# Reading a minibinder interface on an ArsR family regulator

A cysteine sits among leucines on the surface we are studying, a largely helical patch where nonpolar side chains mix with charged ones. It belongs to our target, an ArsR family transcriptional regulator from Eubacteriales.

Target sequence: MLREAKEVGDLLKVLSNENRLLIVCYLIKEPMNVTELNKKLDHLTQSALSQHLSILKAHKIVESNKNGLNTVYSIKDERVLKLIECLKDNYCPLDLK

Starting minibinder, 72 residues: SEEEEDTEEERREKRRIIKEMRKIAKEFPKSEEIFMEMIDLLEAANAPVEVLKDALKFLQLLQKLRKRAESS

Structure prediction before any mutation:
Amino acid sequence: MLREAKEVGDLLKVLSNENRLLIVCYLIKEPMNVTELNKKLDHLTQSALSQHLSILKAHKIVESNKNGLNTVYSIKDERVLKLIECLKDNYCPLDLK
Amino acid sequence: SEEEEDTEEERREKRRIIKEMRKIAKEFPKSEEIFMEMIDLLEAANAPVEVLKDALKFLQLLQKLRKRAESS
């Protein structure tokens, strides 16, 4: 119980960032490379986006796989998939066409 | 440190944060059950104030993002 609460707390600390939460919402829908994500999150420089992805990867929330010269990111943590999936419809309007 | 008891001030702060989190959770009907389960877990574990503050910040961020989406 205490260990689970600490794990939940660590997860929420990483996800309590607007840009990281948006990244996760997009990656729940489909895997993407940095260029594709940056088109969705065009208020970020590519450097800032890469920094957020590095944080998400370090906490094992996302993973990266090489597809040729492209690096494709996807959700790794099944708990995040379940937690955020029930919310994605509420936050997909932030997709600001 | 692991068995550190809460002061009365810490207990009062935790109660305030938990009450606010439950109020926000009700604003998200599709996720209310999951959020209440999360809050129940944190309360039952007597999670440190810092953990409760992170959970509250997450829920407040969801409020902010929803309000922004409704405005656009």

Every structure and binding change here is a computational prediction, not an observation. Each trial mutates the current lead, the best design so far.

## 1. F58D+L65E

Is the F58D+L65E variant a poorer binder than the starting design? Yes, it is predicted to be far poorer. On binder helix 3, F58 rests against target L12 and L15, and L65 against target L21. With both acidic, the binder cannot be placed reliably. Burying charge among leucines is probably costly, though we cannot divide the blame. The starting design remains the lead.

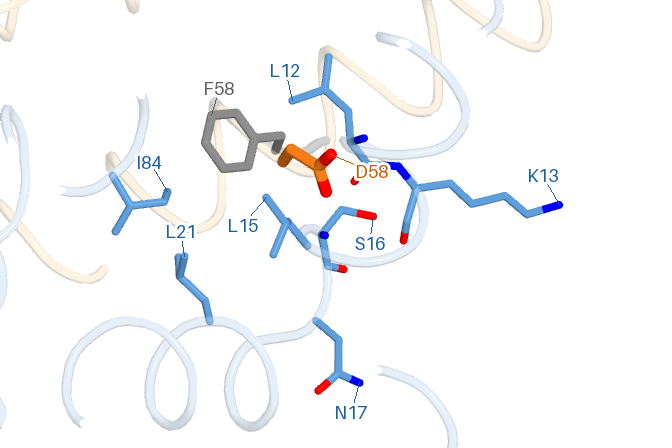
F58D laid onto the earlier pose near target L12, L15 and L21, with the old side chain gray, the new one orange and target residues blue. These views use one predicted model apiece and draw its polar contacts as dashes; the description keeps to bonds found in a majority of the models.

## 2. K53Q

Does K53Q compromise binding relative to the current lead? No, the predictions roughly match, and the lead stays. Neither lysine nor glutamine at this helix 3 position keeps hold of the target, which may explain the indifference. Binder K57 and L65 lose their contacts with target S16 and L21, at no evident cost.

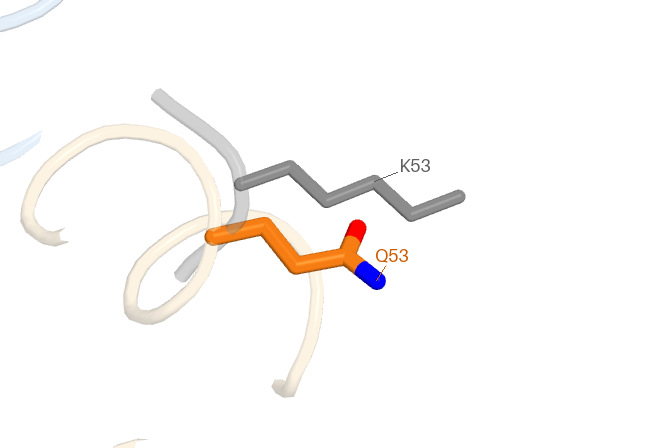
K53Q, with no target residue near enough to draw.

## 3. M38I

Is the M38I variant going to bind worse? No, it is predicted to bind better, and becomes the lead. On helix 2, methionine touches target V8 and L12, while isoleucine keeps only V8. Elsewhere, binder F58 gains a backbone hydrogen bond to target S16 and contact with target L83, and binder L65 trades target L21 for Y91. Binder L61 and K64 let go of target E18. Perhaps the shorter, branched side chain lets the helices settle more favorably.

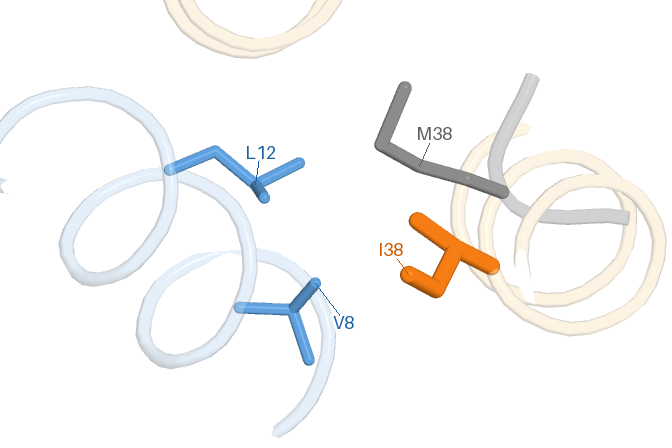
M38I beside target V8 and L12.

## 4. S31F

What outcome should we expect from S31F? Binding is predicted to weaken, so serine stays. On helix 2, S31 touches target L87, and phenylalanine also reaches C86, N90 and Y91. Yet binder K30 loses its salt bridge to target D89, and binder I38 leaves target V8. The ring may win its contacts by displacing its neighbors.

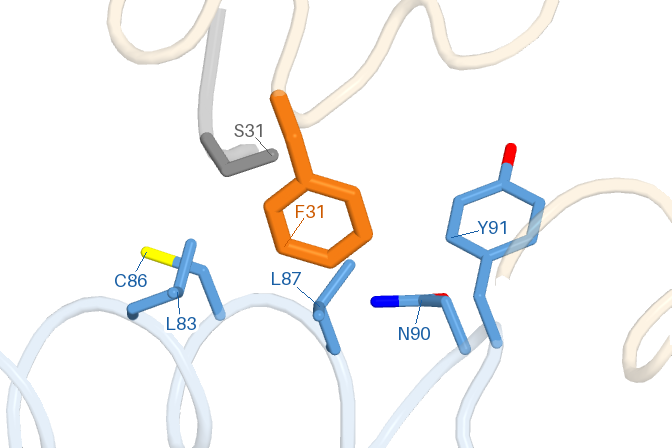
S31F among target C86, L87, N90 and Y91.

## 5. A44F+V51F

Which direction does binding move with A44F+V51F? Sharply downward in the prediction, and both are dropped. A44 on helix 2 grazes target M1, and V51 on helix 3 grazes target A5, K6 and G9. The new rings settle against M1 and K6 respectively, while binder I34 loses target K82 and L83, and binder A45 loses M1. Added bulk may shift the binder, but neither mutation is tested alone.

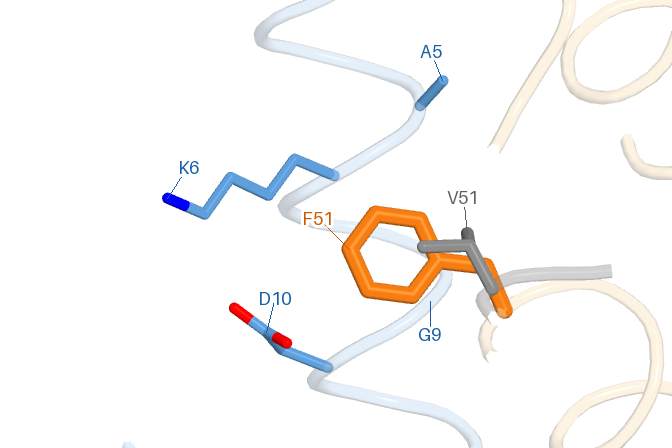
V51F near target A5, K6, G9 and D10.

## 6. L41Y

Is the L41Y variant a poorer binder than the current lead? Yes, it is modelled as poorer, so leucine stays. L41 on helix 2 lies against target E4 and A5. Tyrosine keeps both, adds target V8, and hydrogen bonds to the backbone of target R3 and A5, while binder I38 loses V8. Those bonds may not repay the cost of taking a hydroxyl out of water and rearranging the packing.

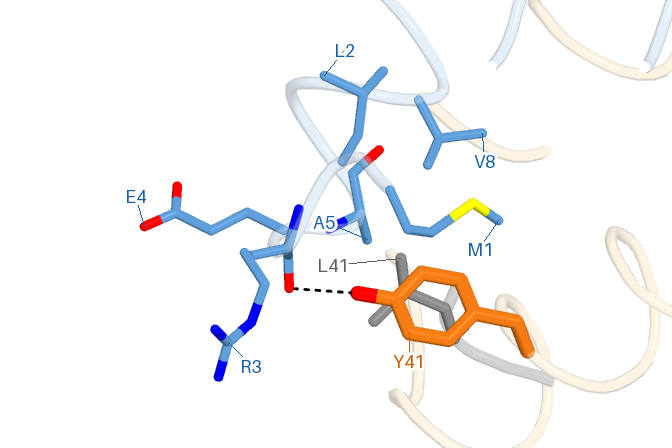
L41Y beside target R3, E4, A5 and V8.

## 7. F58N

Does F58N compromise binding? Yes, the predicted loss is large, and the lead stands. Binder F58 now nestles among target L12, L15, L21 and L83, with a backbone hydrogen bond to target S16. With asparagine, no dependable bound arrangement emerges. This mutation comes alone, so we can infer that the leucine cluster needs a nonpolar partner.

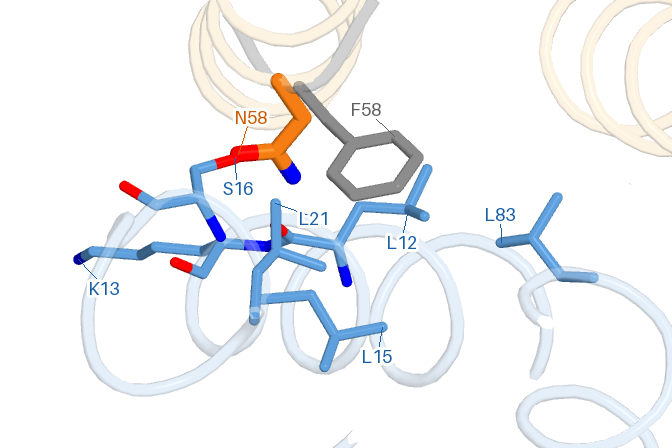
F58N laid onto the earlier pose, among target L12, L15, S16, L21 and L83.

## 8. S31F+L61N

Is the S31F+L61N variant going to bind worse? Yes, far worse by computation, and it is set aside. In the lead, S31 meets target L87, and L61 on helix 3 covers target S16, N17 and L21. The variant's placement is too uncertain to read contacts from. S31F is already unfavorable alone, and a polar amide facing L21 plausibly adds to the harm.

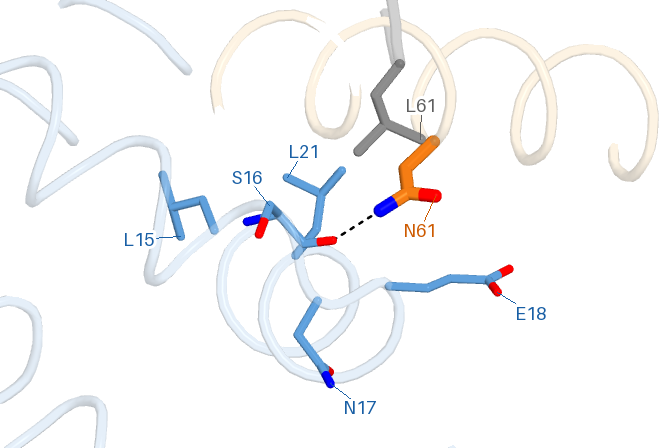
L61N near target S16, N17, E18 and L21.

## 9. V51E

What is the expected outcome of V51E? Predicted binding is impaired, so valine stays. Valine brushes target A5, K6 and G9, while glutamate brushes only A5 and K6, forming no salt bridge. Binder L61 and K64 regain target E18, but binder S31 and A45 lose target L87 and M1. A carboxylate may be poorly accommodated so near the target helix.

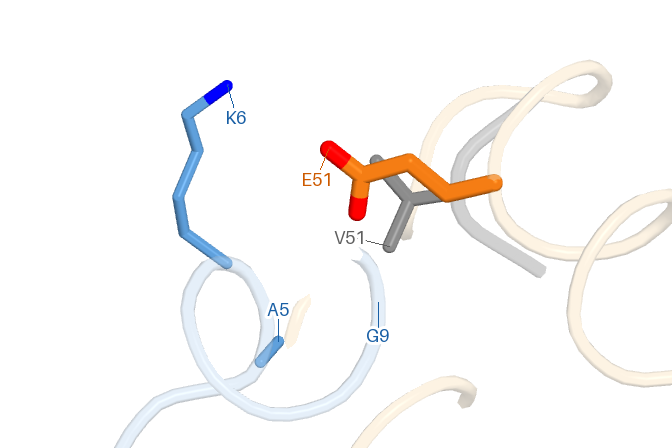
V51E facing target A5, K6 and G9.

## 10. E4A+R66K

Which direction does binding move with E4A+R66K? Upward, the prediction says, and both mutations join the lead. Binder position 4, in a loop, has no lasting target contact as glutamate or alanine. On helix 3, R66 just reaches target N90, whereas lysine holds no contact. The contacts do not explain this gain, and neither mutation can claim it alone.

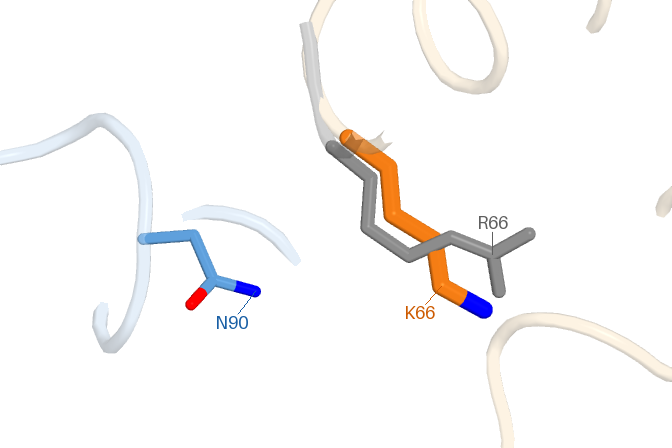
R66K near target N90.

## 11. S31A

Is the S31A variant a poorer binder than the current lead? No, it is predicted to be better, and takes over. Before the mutation, binder S31 touches target C86 and hydrogen bonds to the backbone of target K82 and C86. Alanine instead sits against target L87. Binder F28 gains target L87 and N90, and binder K30 gains target C86. A small nonpolar side chain seems to let its neighbors close in, outweighing the lost hydrogen bonds.

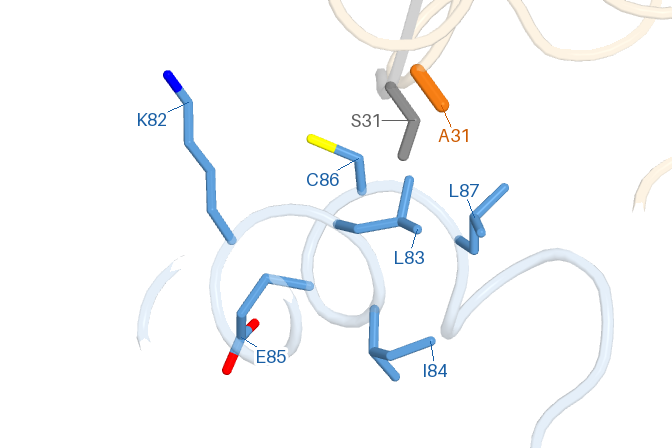
S31A beside target K82, C86 and L87.

## 12. P48W

Does P48W compromise binding? Yes, computed binding falls steeply, and proline stays. In the loop between binder helices 2 and 3, P48 leans on target K6. Tryptophan, for all its size, finds no stable partner. Proline also restricts the backbone, so replacing it may loosen the turn that positions both helices.

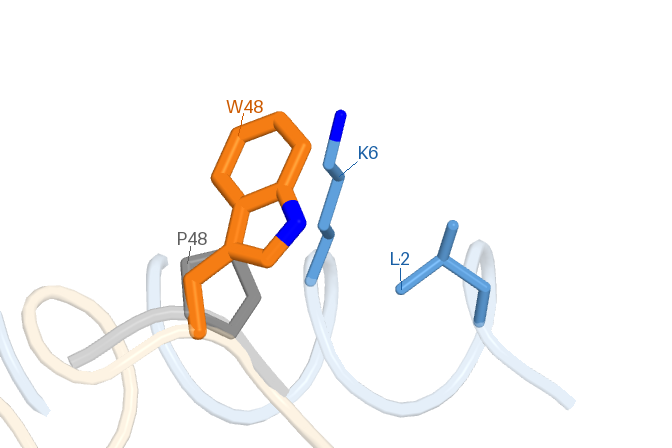
P48W near target L2 and K6.

## 13. A55V+F58L

Is the A55V+F58L variant going to bind worse? No, about equally in the prediction, so the lead is unchanged. On helix 3, valine at 55 firms up alanine's glancing contact with target L12. Leucine at 58 retains target L12, L15 and L21 and the backbone hydrogen bond to S16, adding packing against S16 but losing L83. An aromatic ring appears dispensable here, although valine may be compensating.

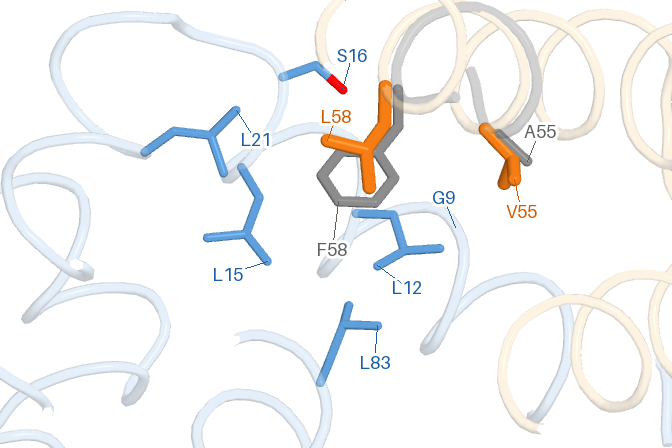
A55V+F58L among target L12, L15, S16, L21 and L83.

## 14. V51D

What should we expect of V51D? Weaker predicted binding, so it is not kept. Aspartate replaces valine's light contacts with a salt bridge to target K6. However, binder P48 loses that same lysine, and binder A45 loses target M1. As with glutamate, the charge may cost more in lost hydration and disturbed packing than it returns.

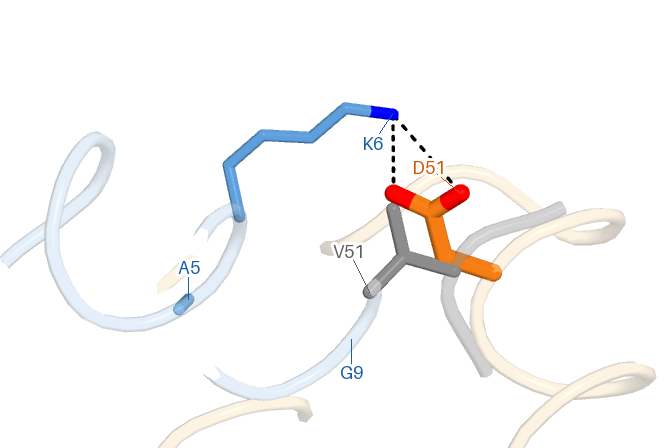
V51D facing target A5, K6 and G9.

## 15. L61V

Which direction does binding move with L61V? Predicted binding stays about flat, and the lead holds. Binder L61 touches target S16, N17 and L21, while valine touches S16 and E18. Binder L65 picks up L21, and binder K64 forms a salt bridge with E18, so neighbors may make up for the smaller side chain.

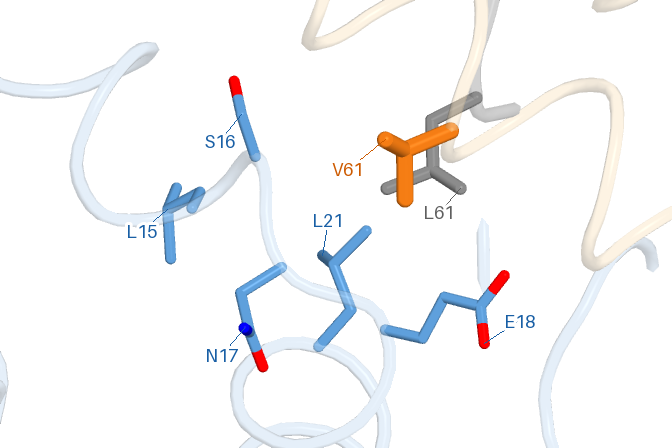
L61V near target S16, N17, E18 and L21.

## 16. L41F+A44E

Is the L41F+A44E variant a poorer binder than the current lead? No, it is modelled as roughly equivalent, and the lead is retained. Phenylalanine at binder position 41 keeps target E4 and A5 and adds M1, which glutamate at 44 also meets more fully than alanine does. Binder I38 loses target V8, as with L41Y. The comparison suggests that tyrosine's hydroxyl is more troublesome than its ring, though A44E clouds that inference.

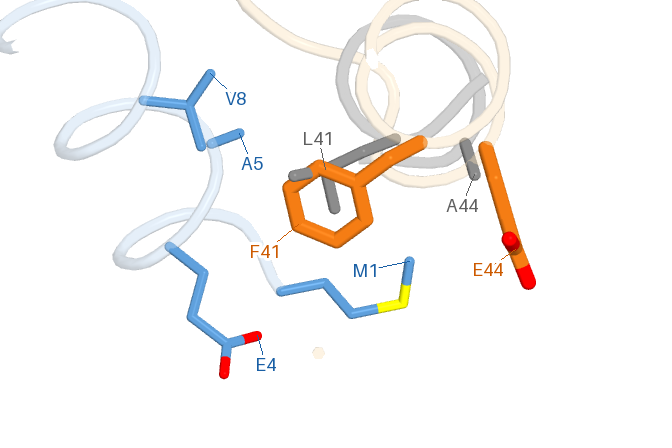
L41F+A44E beside target M1, E4, A5 and V8.

## What does this target want from a binder?

The best design comes from trial 11 and carries E4A+S31A+M38I+R66K. It is predicted to bind far better than the start, with a confidently modelled interface.

Final sequence: SEEAEDTEEERREKRRIIKEMRKIAKEFPKAEEIFMEIIDLLEAANAPVEVLKDALKFLQLLQKLKKRAESS

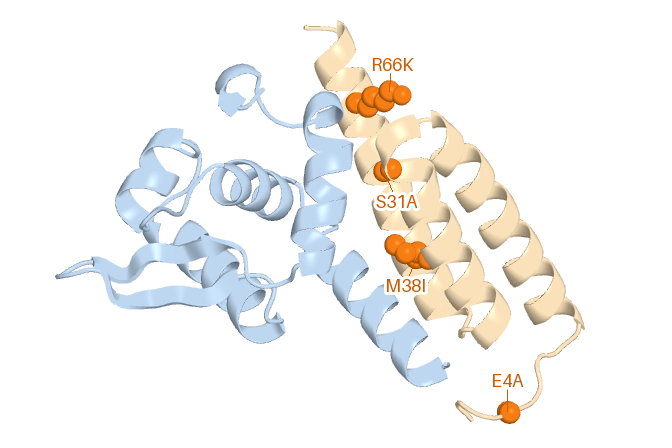
The final complex, with the target pale blue, the binder pale orange and the side chains changed by E4A+S31A+M38I+R66K as orange spheres.

The predictions favor a nonpolar core, with binder F58 among target L12, L15, L21 and L83. Leucine serves there too when paired with V55, and binder position 61 accepts leucine or valine. Binder F28, I34, F35 and L62 cover the patch around target L83 and L87, while binder L41, L42 and A45 line the target's N-terminal stretch. At the rim, binder K30 and R68 form salt bridges with target D89 and E18 respectively.

They also favor alanine at binder position 31, isoleucine at 38, proline at 48 and valine at 51, along with the unexplained E4A+R66K pair. They disfavor polar side chains at 58, bulk at 31, tyrosine at 41, tryptophan at 48 and acids at 51. On this surface, a snug nonpolar fit tends to do more for predicted binding than an extra hydrogen bond or salt bridge that unsettles its neighbors.